Researcher: This site mixes exposed hydrophobic side chains with lysines, arginines and small polar groups, so a binder has both greasy surface to cover and charges to accommodate. The target is a putative PIN-family toxin from a toxin-antitoxin system in Opitutae.

Target sequence: MLIFDTNIWVSYSMIPNSRVATLVDELIEIESYAMSEMSFSELNDVMMRPKFNKYFSYEKRKSVLNKIAAKAKWFTPTETIHDCRDPKDNKFLELAAASRADFLITGDDDLLVLHPFRQTHILTLSAFAEQHLSK

The starting minibinder, 92 residues long: GKISRRELRQIIKEKAEEFPLDDILAAVGLSDEDIDELRDAIEEVADIYDFFAALDDVLYLNDISFLDLIDKGGDDLDEFVDSVLEEIKRRQ

The predicted pose of the binder on its target:
């Protein structure tokens, strides 16, 4: 069970053929990933910013969001977690607790410093690829 | 689109000189070597999305997200991207 932070989903969604997009495509074909209403709401709010119109059309952004939501394993967190210095990021730890995710994949230093969170390993996508995907 | 790959690469190179792209990229934490790698990758782009992918690949090596670049790059990055996209439209 994987959790990707919002920044990874944004790169995946907007930058086709990048290394990030290729890795995430491979991972979601072989592993399940978790979402909550809070994590999806943040992704939707970021993806729908008018600033992104020059990068990716509204229709394509909605289509990718729908595909992410359709394939996700949905969880409703029941714990409130305050461990992260940035309170907005506690939703990912709450999702990790609810889903019992094996990995939280993020570039956010405020989350990375909290590794390990219970059974959940917190690492960057590049570190994950090096340690778990070989080469 | 209606522009050739050669024209696209030339537009990106010209706008990268007109706007201080290297300074923008250095400000978000990319090294001179990373910036050189991006500039070399411009010669391989077939469309504007290939350029965005090349940029994101360099960011990935530094554990910097594309969203982080957009937020930290501010108006200078936006102006560079807008200038490239406007020039592409102008030639079509």

How do they meet?

Modeller: The complexes are computer models, and every binding outcome is predicted from them rather than measured. The binder uses helices 4, 5 and 6 and a loop, reaching from target Arg19 and Leu125 across to target Lys54 and Tyr55. This design begins as the current lead.

Researcher: If we introduce Ala53→Phe and Asp82→Asn into the binder, should we expect improvement?

Modeller: No, expect a steep decline, with no reliable docking. Ala53 in helix 4 rests against target Ser18, where a ring may be too bulky. Asn82 in helix 6 gives up the charge that pairs with target Lys54. Either could be responsible.

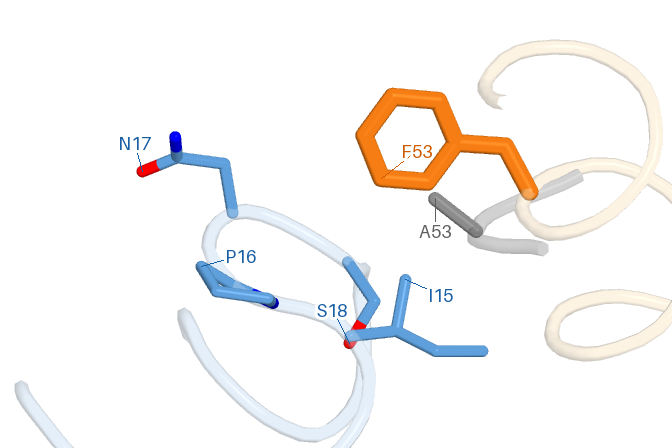
Ala53→Phe beside target Ile15 to Ser18, with the old side chain gray, the new one orange and target residues blue. In every panel, a dashed line is a polar contact in that particular model; the discussion ignores those that don't recur across predictions.

Researcher: Up, down or flat: binding after Ala53→Glu and Ile70→Val?

Modeller: Sharply down in the prediction, and the placement is uncertain. Glutamate brings a charge, possibly hard to keep solvated, beside target Ser18. Valine shortens a helix 5 side chain that touches target Lys51 and Phe52. This step cannot separate their effects.

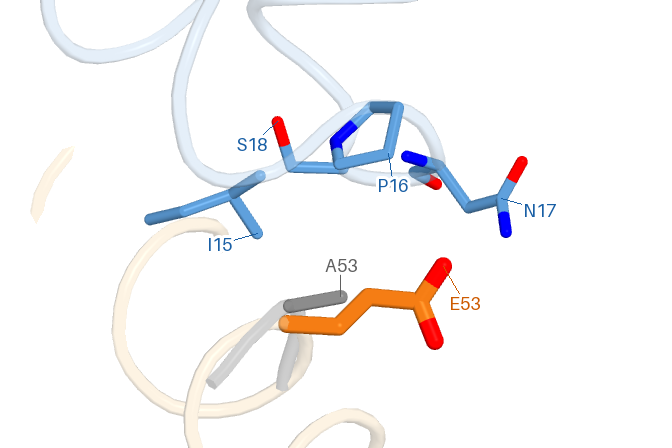
Ala53→Glu near target Ile15, Pro16, Asn17 and Ser18.

Researcher: How do Asp63→Phe and Leu85→Phe alter the interaction?

Modeller: It is predicted to be greatly diminished, leaving no dependable pose. Asp63, in the loop, lies against target Thr124 and hydrogen-bonds to target Ser126, a bond phenylalanine cannot make. Leu85 leans on target Lys54, where a rigid ring may fit poorly.

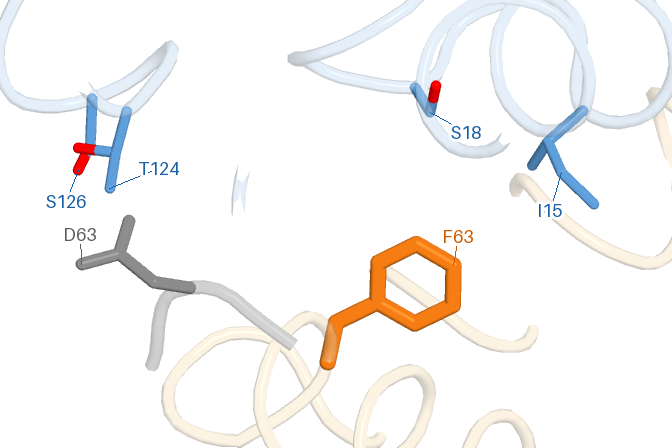
Asp63→Phe near target Thr124 and Ser126, with the variant laid onto the earlier design's pose.

Researcher: Are Leu67→Lys and Val81→Ile harmful or helpful?

Modeller: Harmful, the models suggest. Lys67 keeps leucine's contacts with target Asn7 and Val46 but brings a positive charge near target Arg49, which probably repels it. Ile81 still touches target Tyr55 but loses valine's contact with target Lys54. Binder Ala53 newly reaches target Asn17, apparently without compensating.

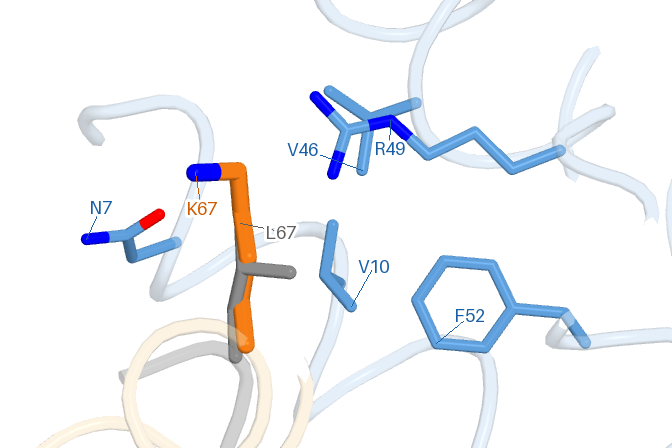
Leu67→Lys among target Asn7, Val10, Val46, Arg49 and Phe52.

Researcher: Should we expect Tyr60→Glu with Val81→Gly to improve the binder?

Modeller: No, expect a large decline and no settled complex. Tyr60 in helix 4 covers target Arg19, Val20, Leu23, Leu125 and Ser126, a largely hydrophobic patch ill suited to glutamate. Glycine removes the side chain against target Lys54 and Tyr55 and may loosen helix 6.

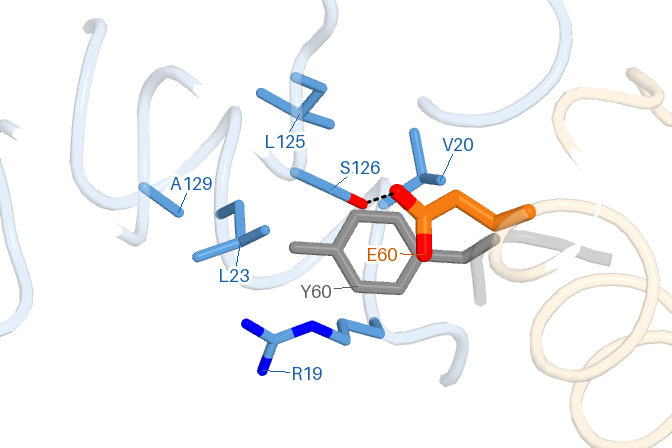
Tyr60→Glu facing target Arg19, Val20, Leu23 and Leu125.

Researcher: Which way does binding go after Asp78→Ser and Asp82→Gln?

Modeller: Far down, by prediction, with no trustworthy arrangement. Asp78 forms salt bridges with target Lys51 and Lys54, and Asp82 with that same Lys54. Neutralizing both plausibly removes the attraction holding helix 6 in place.

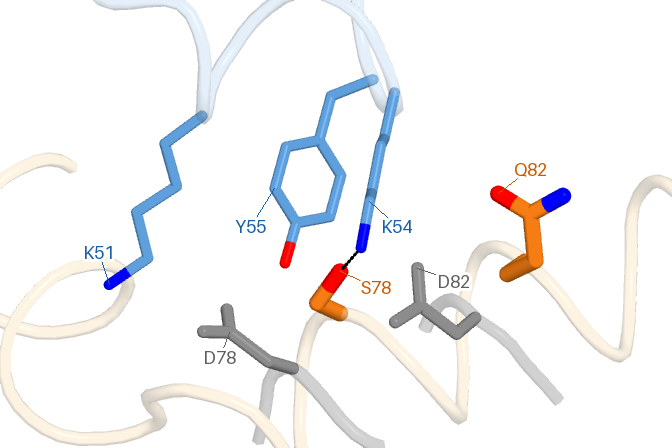
Asp78→Ser and Asp82→Gln opposite target Lys51, Lys54 and Tyr55.

Researcher: What do Asp56→Tyr and Ile70→Leu do to the interaction?

Modeller: They greatly diminish it in the models, which cannot place the binder with confidence. Asp56 nestles against target Ile15 and hydrogen-bonds to target Ser18, and tyrosine may be too large there. Leucine also shifts the branching against target Lys51 and Phe52.

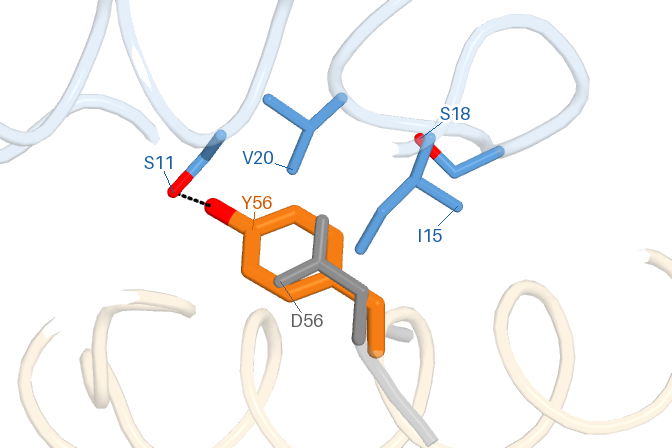
Asp56→Tyr near target Ser11, Ile15, Ser18 and Val20.

Researcher: Do Phe66→Ser and Val81→Gln harm or help?

Modeller: They are expected to harm badly, and no convincing pose emerges. Phe66 in helix 5 spans target Ile15 and Tyr55, and Val81 touches that tyrosine too. Two polar replacements probably leave this hydrophobic surface poorly covered.

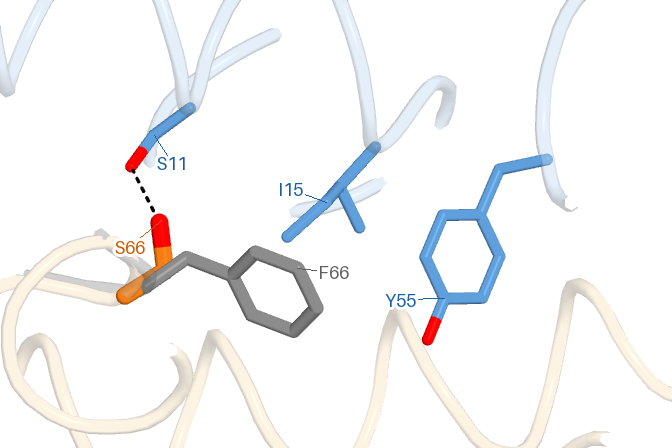
Phe66→Ser beside target Ser11, Ile15 and Tyr55.

Researcher: If we introduce Ala53→Val and Leu77→Trp, should we expect improvement?

Modeller: Yes, improvement is expected, and this becomes the current lead. Where alanine meets only target Ser18, valine also reaches Ile15 and Asn17, perhaps filling space without phenylalanine's bulk or glutamate's charge. Leu77 in helix 6 has no lasting contact, whereas tryptophan hydrogen-bonds to target Tyr55. Binder Tyr49 loses its bond to that residue's backbone. Either edit, or both, could supply the gain.

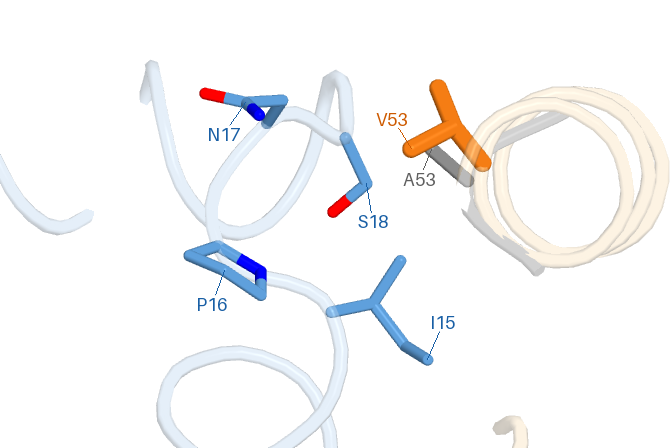
Ala53→Val against target Ile15, Pro16, Asn17 and Ser18.

Researcher: Up, down or flat after Phe52→Gln and Asp78→Val?

Modeller: Predicted binding is far down, and docking becomes unreliable. The binder's Phe52 in helix 4 loses the ring that sits against target Tyr55, while valine cannot maintain the salt bridges to target Lys51 and Lys54.

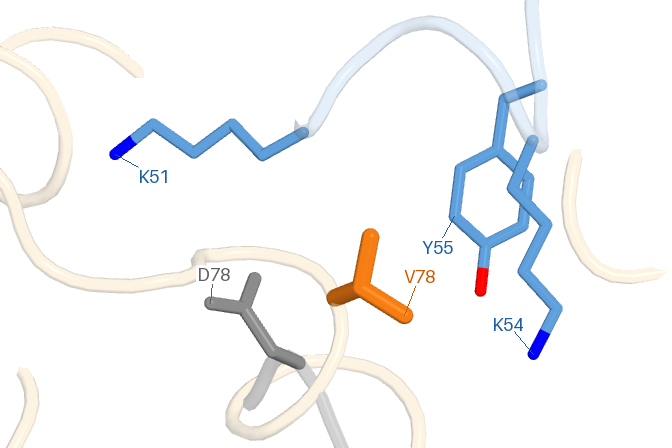
Asp78→Val opposite target Lys51, Lys54 and Tyr55.

Researcher: How do Asp68→Arg and Val81→Ala alter the interaction?

Modeller: The modelled interaction is diminished. Arg68 in helix 5 drops aspartate's hydrogen bond to target Asn7, and Ala81 keeps target Tyr55 but no longer reaches Lys54. Binder Ser65 also loses its bond to target Asn7, and binder Phe66 and Ile70 lose touch with target Tyr55, suggesting a wider loosening.

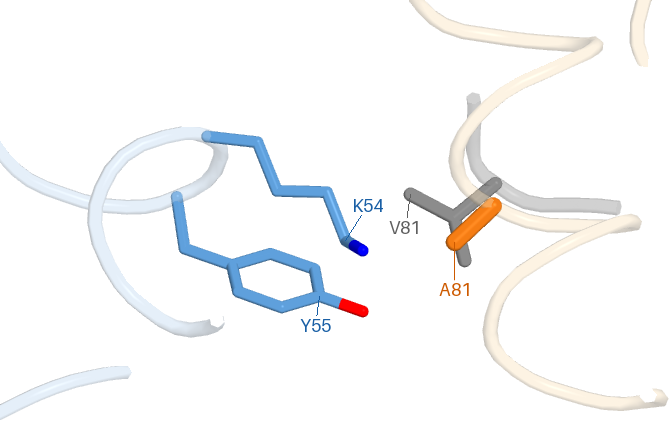
Val81→Ala beside target Lys54 and Tyr55.

Researcher: Are Ser65→Asn and Ile70→Phe harmful or helpful?

Modeller: Harmful, as predicted here. Asn65 in the loop touches target Asn7 without serine's hydrogen bond. Phe70 meets the same target residues as isoleucine does in the current lead: Lys51, Phe52 and Tyr55. Binder Asp68 loses its bond to target Asn7, and Asp71 its salt bridge to target Arg49, so the ring may displace helix 5.

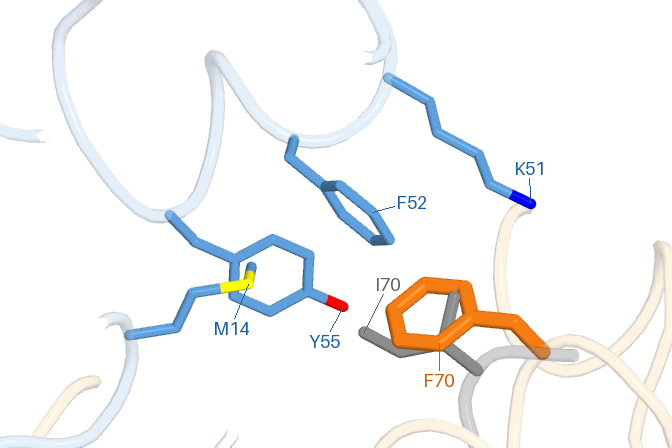
Ile70→Phe among target Met14, Lys51, Phe52 and Tyr55.

Researcher: Should we expect improvement from Glu44→Arg and Ile70→Val?

Modeller: Yes, improvement is expected, and both edits join Val53 and Trp77 in the current lead. Position 44 in helix 3 has no stable target contact with either side chain. Val70 keeps target Lys51 and Phe52 and lets go of Tyr55, so the contacts don't explain the gain. Valine's acceptance here does suggest that Glu53 was the trouble in their earlier pairing, although the background differs.

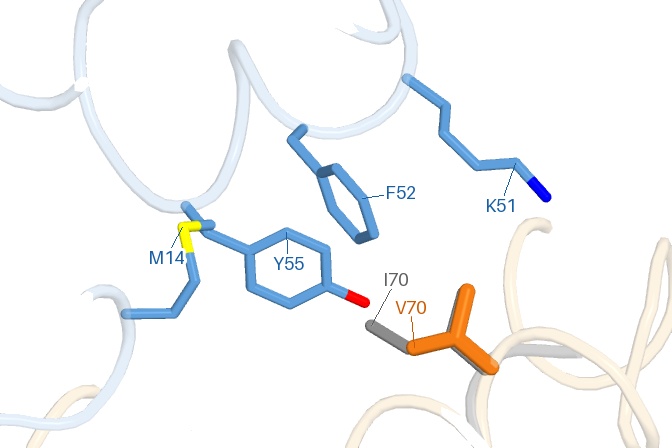
Ile70→Val among target Met14, Lys51, Phe52 and Tyr55.

Researcher: Which way does binding go after Glu33→Ala and Asp68→Glu?

Modeller: Flat, in the prediction, so the current lead stays. Position 33 in helix 3 engages the target neither before nor after. Glu68 loses the hydrogen bond to target Asn7, which suggests that this bond alone is dispensable.

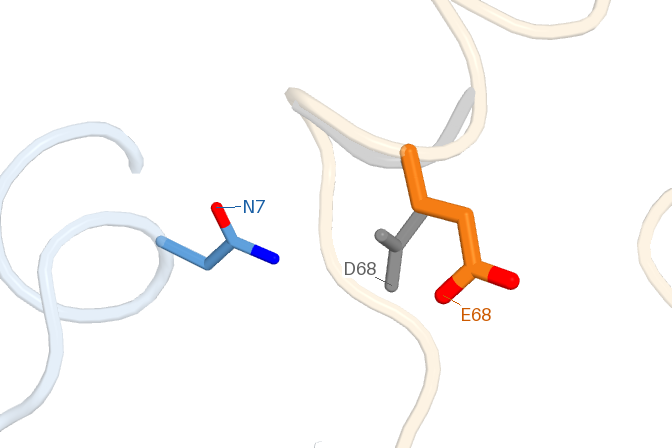
Asp68→Glu near target Asn7.

Researcher: What do Arg5→Lys and Asp36→Ala do to the interaction?

Modeller: They leave the predicted interaction essentially unaltered, and neither is kept. These positions, in helices 1 and 3, make no persistent target contact in either form.

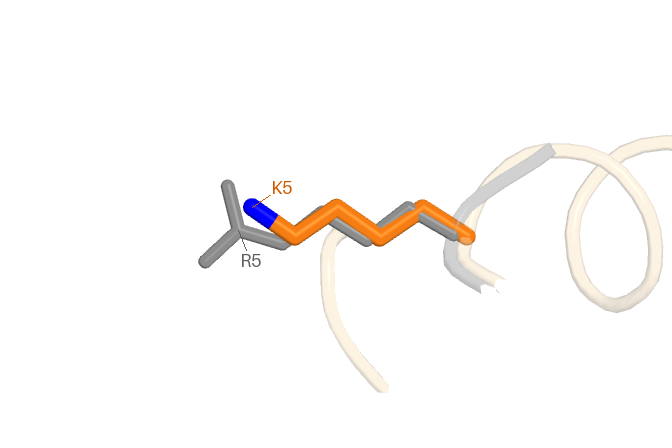
Arg5→Lys, with no target residue close enough to draw.

Researcher: Do Asp56→Thr and Val70→Phe harm or help?

Modeller: They harm considerably, according to the models. Thr56 still touches target Ser18 but loses both the hydrogen bond and the contact with target Ile15. Phe70 adds contact with target Tyr55, yet binder Asp68 again parts from target Asn7, and Asp78 loses its salt bridge to target Lys51. Crowding by the ring is plausible, though the blame may be shared.

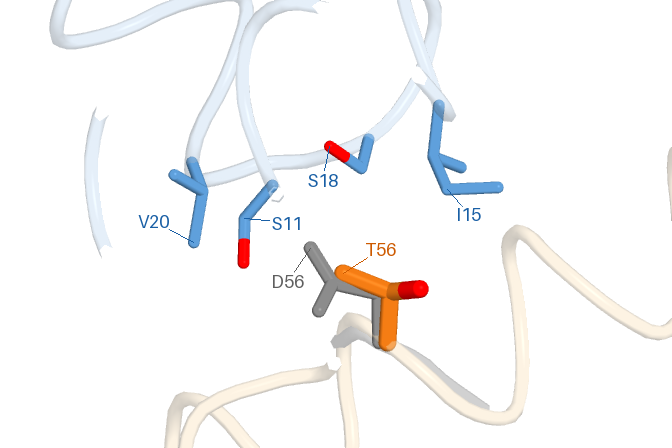
Asp56→Thr near target Ser11, Ile15, Ser18 and Val20.

Researcher: If we introduce Asp75→Glu and Glu79→Arg, should we expect improvement?

Modeller: No, expect no meaningful change. Both sit in helix 6 without a steady hold on the target before or after, which probably explains why even a charge reversal is tolerated.

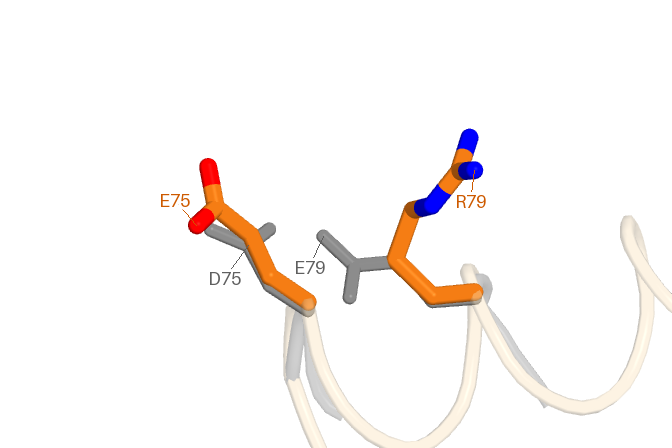
Asp75→Glu and Glu79→Arg, with no target residue close enough to draw.

Researcher: Which design comes out best overall?

Modeller: The one carrying Glu44→Arg, Ala53→Val, Ile70→Val and Leu77→Trp. It is predicted to bind far better than the start, with a confidently modelled interface.

Its sequence: GKISRRELRQIIKEKAEEFPLDDILAAVGLSDEDIDELRDAIERVADIYDFFVALDDVLYLNDISFLDLVDKGGDDWDEFVDSVLEEIKRRQ

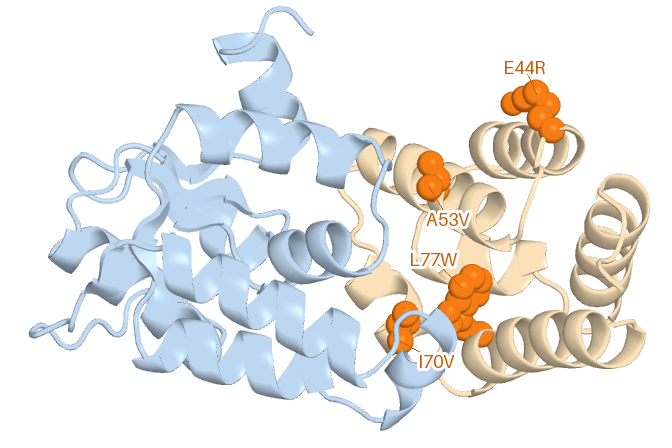
The final complex, with the target pale blue, the binder pale orange and the changed side chains as orange spheres.

Researcher: What does this target want from a binder?

Modeller: Every step pairs two edits, so individual preferences are inferences. The predictions favor aromatic cover: binder Tyr60 over target Val20, Leu23 and Leu125, and binder Phe52 and Phe66 against target Tyr55, with Trp77 hydrogen-bonding to it. They favor compact valines at binder positions 53, 70 and 81, and leucines at 67 and 85.

Around that core, they favor binder aspartates at 71, 78 and 82 facing target Arg49, Lys51 and Lys54. Short hydrogen-bonding side chains suit the polar spots: binder Asp56 at target Ser18, Asp63 at Thr124 and Ser126, and Ser65 at Asn7.

They argue against large rings at binder positions 53, 56, 63 and 70, positive charge at 67, polar replacements for the aromatics, and neutralizing the acids that face the target's lysines.